# Mutations in a minibinder against a Gilvimarinus DUF3622 domain-containing protein

The target is a DUF3622 domain-containing protein from Gilvimarinus.

Target sequence: MATGKKFDYRVSESNGNWSAEITRRASARNTVTTKAQDGFASEAEAVQWAENELKTIIENVRARQDAKR

Starting binder sequence: SEEEDDRRVLRAIERMYSMSISQLRRYIRRVQRIVRRARRAAAANAGSAAGRRAARRVSTYSDILNNAQFELLEKELAAAQ

This is the structural model for those sequences.
Amino acid sequence: MATGKKFDYRVSESNGNWSAEITRRASARNTVTTKAQDGFASEAEAVQWAENELKTIIENVRARQDAKR
Amino acid sequence: SEEEDDRRVLRAIERMYSMSISQLRRYIRRVQRIVRRARRAAAANAGSAAGRRAARRVSTYSDILNNAQFELLEKELAAAQ
Repeated sequence: MATGKKFDYRVSESNGNWSAEITRRASARNTVTTKAQDGFASEAEAVQWAENELKTIIENVRARQDAKR
Repeated sequence: SEEEDDRRVLRAIERMYSMSISQLRRYIRRVQRIVRRARRAAAANAGSAAGRRAARRVSTYSDILNNAQFELLEKELAAAQ
């Protein structure tokens, strides 16, 4: 009954333009993109943005869950 | 079918994007009632086809509920900025 990662990211590149997508598991079989950004000059910059966004999302979800308890 | 359940979840997500915070809160309350009723039906009919159908309904509407709660959080954060 592990559900896998709820939130994740992926990065991609086209002709030197790096992009990042933040994904969320919407159901057992479906993942949706919740945020995306392109125009990064490097993989490292795209990854940095994505990791910061994930941290923020996870913290906000956790804070909401804690407030409900 | 599983494909129909997946489509139901995805369509619900799409509709949530255009809801106001008030509409989404009302929608969440409605979905919570659906989940509670489906859970009771699954327990009452455990081991039968009706129980298995109720369990699938629990799964589908729990997915919708989780997505709606995430969307509400996103809308509330956007409104606070």

All structures and binding outcomes here come from computational prediction, not measurement.

## Glu2His and Phe70Leu

The Glu2His/Phe70Leu variant's engagement with the target likely fades sharply, so the starting design remains the parent sequence. Binder Glu2, in helix 1, forms a salt bridge with target Arg29, while Phe70, in helix 3, nestles against target Phe7, Arg24, Ile57 and Val61. The variant cannot be reliably placed on the target. Leucine may underfill this largely hydrophobic patch, but neither mutation is tested alone.

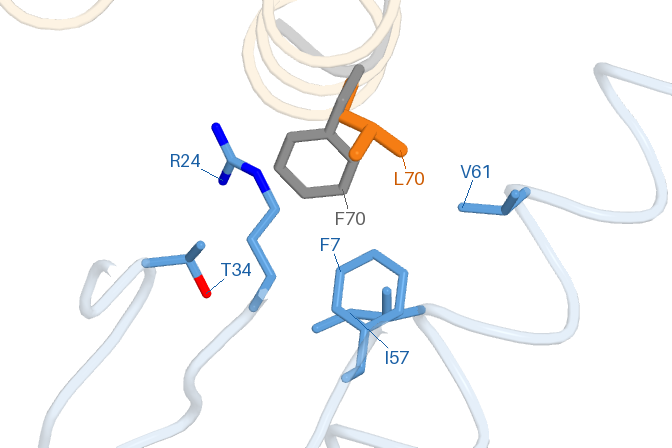
Phe70Leu beside target Phe7, Arg24, Ile57 and Val61, with the old side chain gray, the new one orange and target residues blue. In every panel, a dashed line is a polar contact in that particular model; the text counts only contacts that most of the models share.

## Asp63Tyr and Asn67Asp

Asp63Tyr with Asn67Asp is predicted to render the binder far less potent. In helix 3 of the parent sequence, Asp63 rests against target Ser27, and Asn67 hydrogen-bonds to target Arg24 and the Ala26 backbone. No dependable bound structure emerges for the variant. Tyrosine may be too bulky, or the interface may need the hydrogen-bond donor that asparagine offers and aspartate lacks.

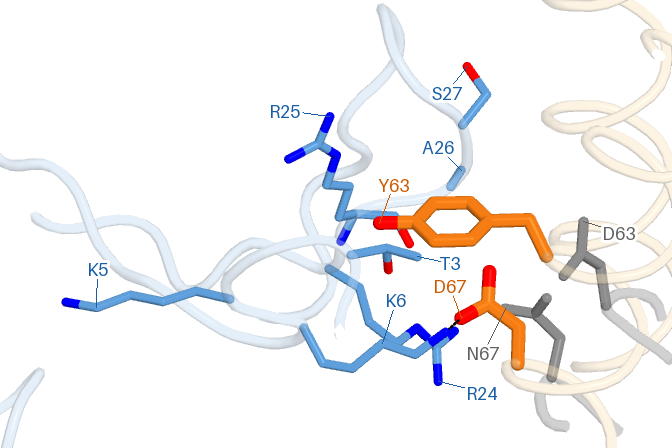
Asn67Asp and Asp63Tyr near target Lys6, Arg24, Ala26 and Ser27.

## Leu77Phe

For Leu77Phe, the predicted verdict is a severely impaired binder. Both side chains lie against target Asn60 from helix 3, so the contacts do not explain the loss. The larger, rigid ring may fit this edge of the interface poorly.

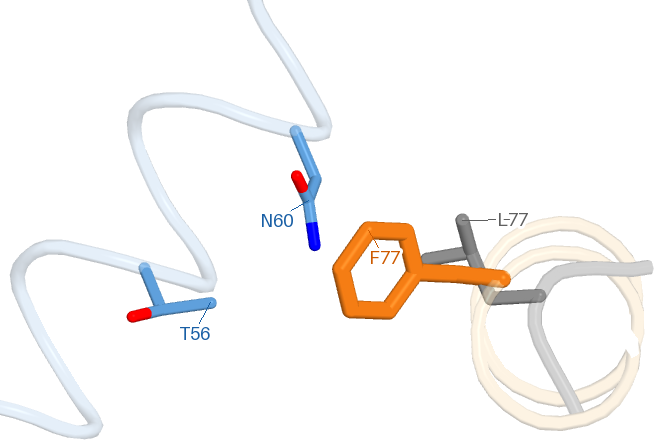
Leu77Phe beside target Thr56 and Asn60.

## Glu2Trp and Glu74Trp

With Glu2Trp and Glu74Trp, engagement likely falls steeply. Tryptophan cannot reproduce the salt bridge from binder Glu2 to target Arg29, while binder Glu74 only grazes target Lys35. The variant's placement is uncertain, but trading acids for bulky rings plausibly suits this basic surface badly.

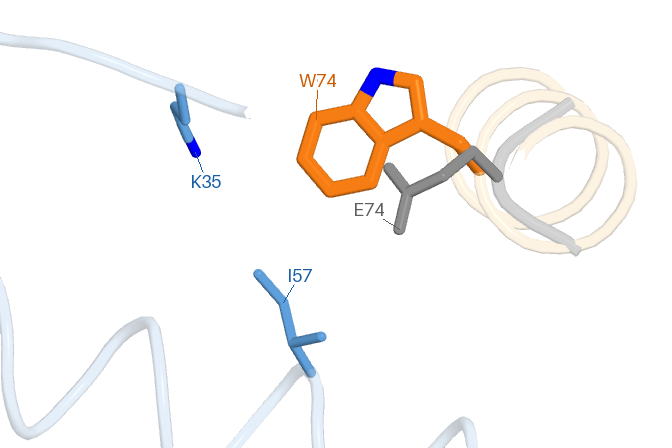
Glu74Trp near target Lys35 and Ile57.

## Phe70Ile and Leu77Ala

Phe70Ile with Leu77Ala is expected to make the binder much less potent. Both mutations shrink helix 3 side chains, the first facing the patch around target Phe7 and the second touching target Asn60. Lost packing is a reasonable inference, although there is no trustworthy model of the complex to confirm it.

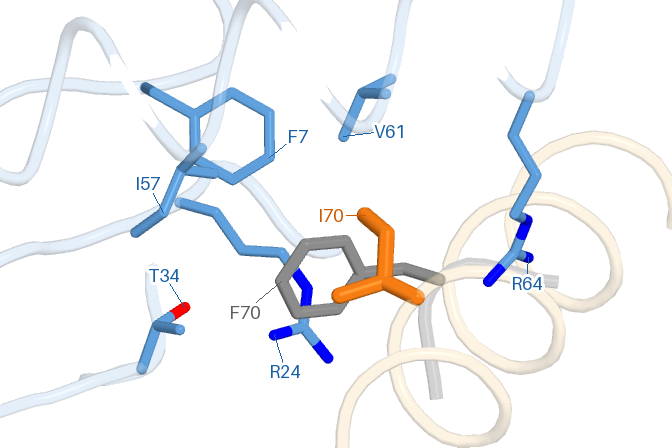
Phe70Ile among target Phe7, Arg24, Ile57 and Val61.

## Leu72Ile and Leu73Lys

The computed verdict on Leu72Ile with Leu73Lys is a greatly impaired binder. In the parent sequence, Leu72 scarcely reaches target Arg64, whereas Leu73 sits against target Asn60, Val61 and Arg64. The new contacts cannot be assigned, but lysine would probably bring an unwelcome positive charge beside that valine and arginine.

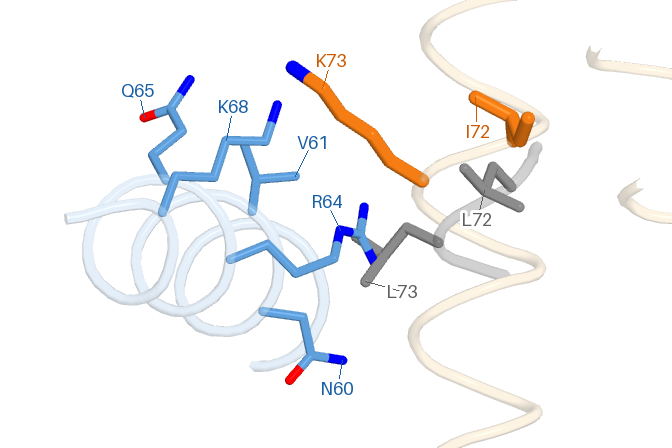
Leu73Lys and Leu72Ile near target Asn60, Val61, Arg64 and Lys68.

## Glu74Arg and Leu77Phe

The Glu74Arg/Leu77Phe variant's engagement likely weakens greatly, and its bound position is unresolved. Arginine reverses the binder's charge near target Lys35, and phenylalanine again replaces the leucine on target Asn60. Because Leu77Phe alone produces a large predicted loss, the arginine's effect is unknown.

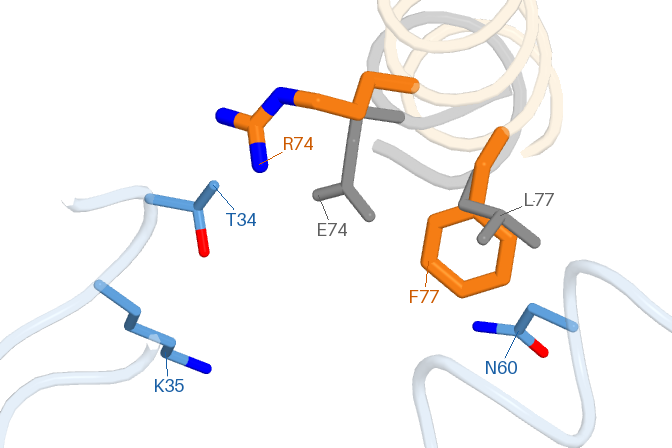
Leu77Phe and Glu74Arg near target Thr34, Lys35 and Asn60.

## Glu2His and Asn66Asp

Glu2His with Asn66Asp is predicted to render the binder more potent, and both mutations enter the parent sequence. Binder His2 replaces the salt bridge to target Arg29 with hydrogen bonds and still lies against it. In helix 3, Asn66 only brushes target Lys6, whereas Asp66 forms salt bridges with target Lys6 and Arg24, plus a backbone hydrogen bond with the latter.

This charge pairing is a plausible source of the gain, though no variant isolates it. The presence of His2 here also casts suspicion on Phe70Leu in the earlier pairing.

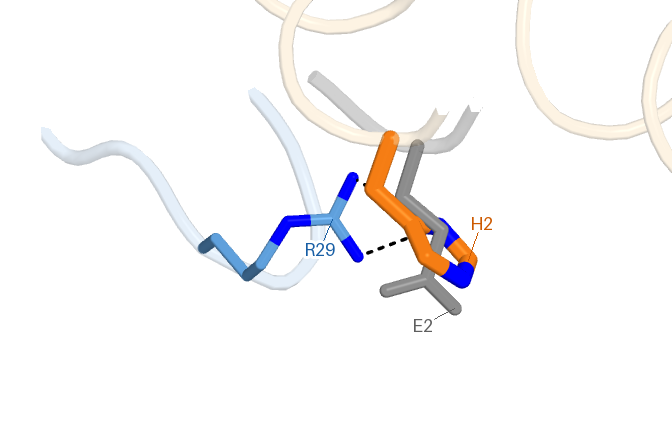
Glu2His beside target Arg29.

## Tyr17Arg

For Tyr17Arg, the predicted verdict is an improved binder, and the mutation is carried forward. Binder Tyr17, in helix 1, has no lasting contact with the target, but Arg17 hydrogen-bonds to the backbone of target Thr33. Arginine's long, flexible side chain probably lets it deliver a donor to this strand.

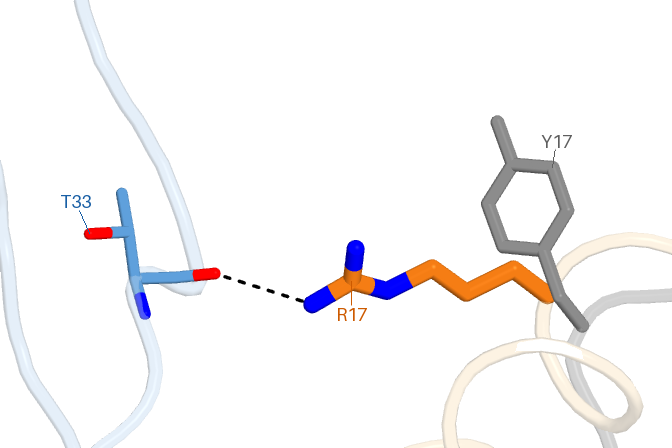
Tyr17Arg beside target Thr33.

## Arg17Glu and Asp63Glu

With Arg17Glu and Asp63Glu, engagement likely fades sharply, and the parent sequence stands. Binder Glu17 loses the bond to target Thr33, while Glu63 stays against target Ser27 and hydrogen-bonds to the Ala28 backbone. Elsewhere, binder Asp66 loses its links to target Lys6 and Arg24. New contacts with target Ser27 and Arg64 apparently fail to compensate, and either mutation could be responsible.

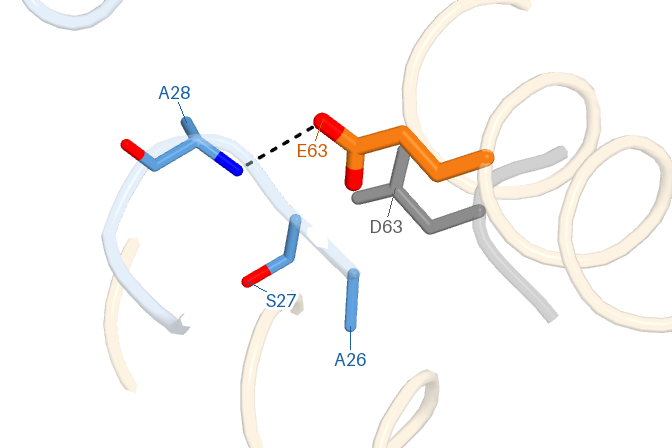
Asp63Glu beside target Ala26, Ser27 and Ala28.

## Ser18Arg and Tyr27Glu

Ser18Arg with Tyr27Glu is expected to make the binder more potent, and both join the parent sequence. Neither position, in helices 1 and 2 respectively, contacts the target consistently before or after mutation. Binder Gln69 gains a hydrogen bond to target Arg64, which suggests an indirect effect, but the contacts do not reveal its origin.

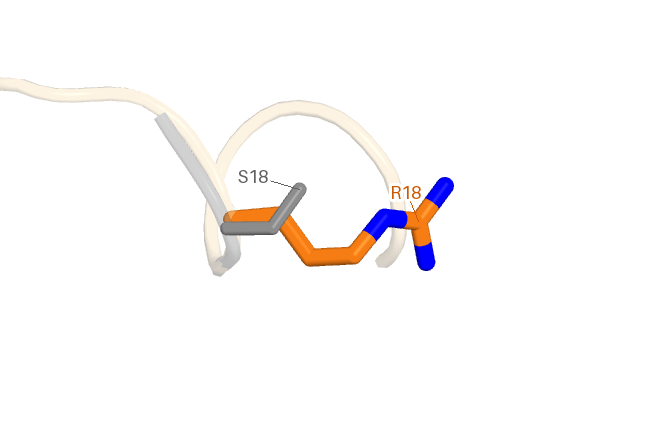
Ser18Arg, with no target residue close enough to draw.

## Arg30Ser and Val58Ala

The computed verdict on Arg30Ser with Val58Ala is a roughly equivalent binder, and neither mutation is kept. These positions in helices 2 and 3 make no sustained target contact in either form, which probably explains why smaller side chains are tolerated.

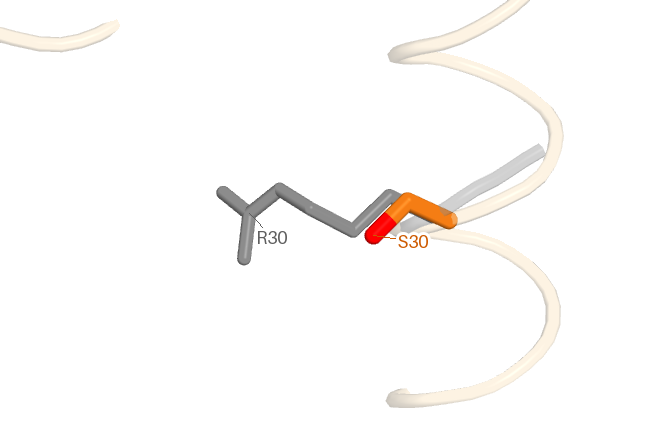
Arg30Ser, with no target residue in drawing range.

## Met16His

The Met16His variant's engagement likely fades. Neither side chain holds a target contact from this helix 1 position, yet the interface shifts. Binder Asn67 leaves target Ala26 and leans on Arg24, binder Ile13 meets target Val32, and the bond from binder Gln69 to target Arg64 becomes a backbone one. Methionine may support the binder's helix packing in a way that the more polar histidine cannot.

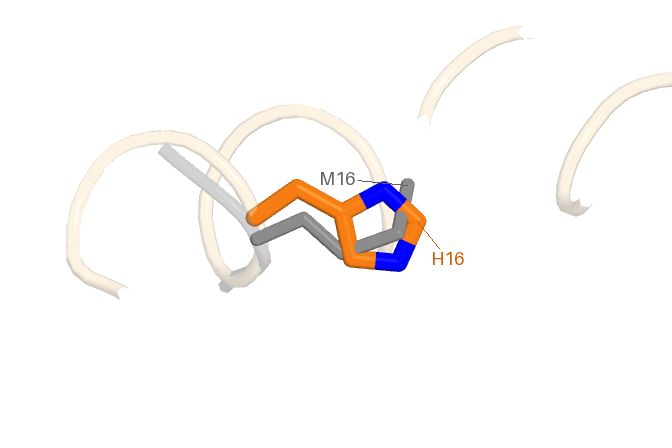
Met16His, with no target residue near enough to show.

## Ala55Ser

Ala55Ser is predicted to leave the binder about as potent as before, and it is not adopted. Neither residue engages the target from this part of helix 3. Binder His2 loses a hydrogen bond to target Arg29, apparently at little cost.

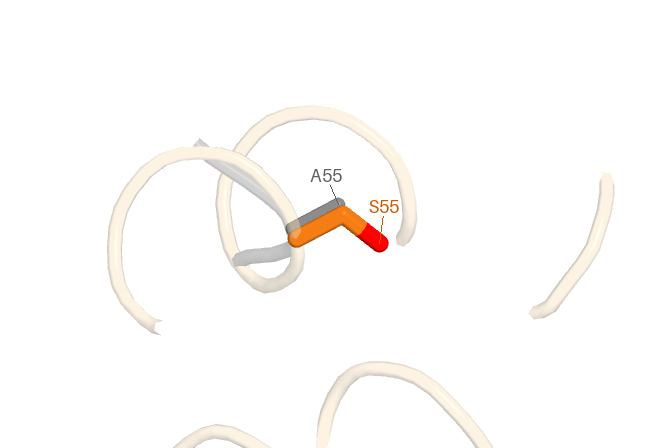
Ala55Ser, with no target residue close enough to draw.

## Arg30Ser

For Arg30Ser alone, the predicted verdict is an essentially equivalent binder, so the parent sequence is unchanged. Binder position 30 again has no persistent target contact, and its charge seems dispensable.

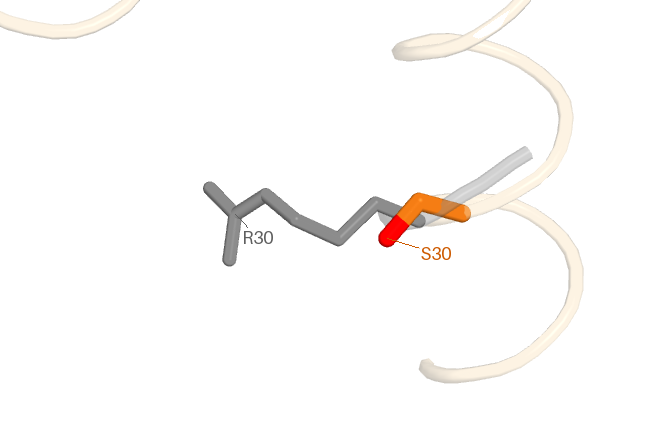
Arg30Ser, with no target residue near enough to show.

## Arg15Leu and Ser59Thr

With Arg15Leu and Ser59Thr, engagement likely remains about steady, and neither is retained. The old and new side chains, in helices 1 and 3, form no stable target contacts, consistent with the neutral result.

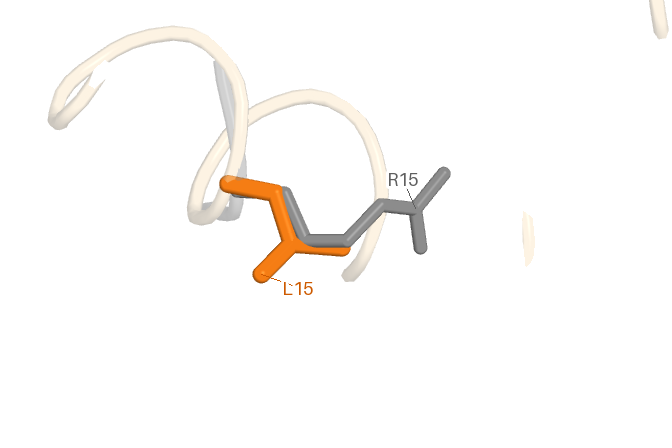
Arg15Leu, with no target residue in drawing range.

## Asn67Gly and Leu72Ile

Asn67Gly with Leu72Ile is expected to render the binder less potent. Binder Gly67 gives up the hydrogen bonds to target Arg24 and Ala26 and merely skims Arg24, while binder Ile72 settles against target Arg64 more fully than leucine does. The lost bonds, perhaps together with glycine's tendency to loosen helices, probably outweigh that added packing.

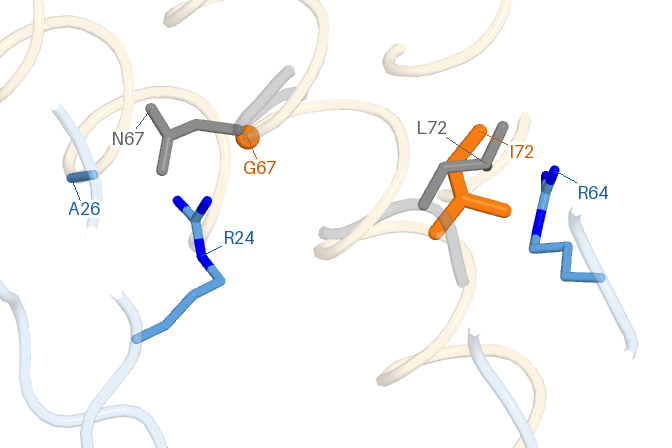
Asn67Gly and Leu72Ile near target Arg24, Ala26 and Arg64.

## The resulting design

The best design carries Glu2His, Tyr17Arg, Ser18Arg, Tyr27Glu and Asn66Asp. It is predicted to bind far better than the starting sequence, and its interface is modelled with confidence.

Final binder sequence: SHEEDDRRVLRAIERMRRMSISQLRREIRRVQRIVRRARRAAAANAGSAAGRRAARRVSTYSDILDNAQFELLEKELAAAQ

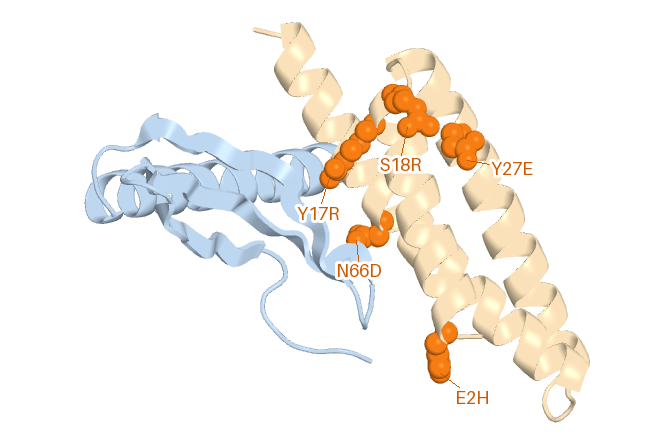
The final complex, with the target pale blue, the binder pale orange and side chains that differ from the start as orange spheres.

## What the target wants from a binder

The predictions favor a hydrophobic center on binder helix 3: Phe70 against target Phe7, Arg24, Thr34, Ile57 and Val61, Leu73 against target Asn60, Val61 and Arg64, and Leu77 against target Asn60.

Around it, they favor acidic and hydrogen-bonding side chains that complement a basic surface. Binder Asp66 pairs with target Lys6 and Arg24, Glu76 with target Arg64, and Asp6 with target Arg29. Binder Asn67 bonds to target Arg24 and Ala26, and Gln69 to target Arg64 and Lys68. From helix 1, His2 bonds to target Arg29, and the long donor Arg17 reaches the target's Thr33 backbone. Binder Asp6, Gln69 and Glu76 are never mutated, so their value is inferred from structure alone.

The predictions disfavor phenylalanine at binder position 77 and histidine at 16, even though the latter makes no lasting target contact. With less certainty, because the mutations come in pairs, they also argue against shrinking Phe70, placing a positive charge at 73, replacing Asn67 or making position 17 acidic.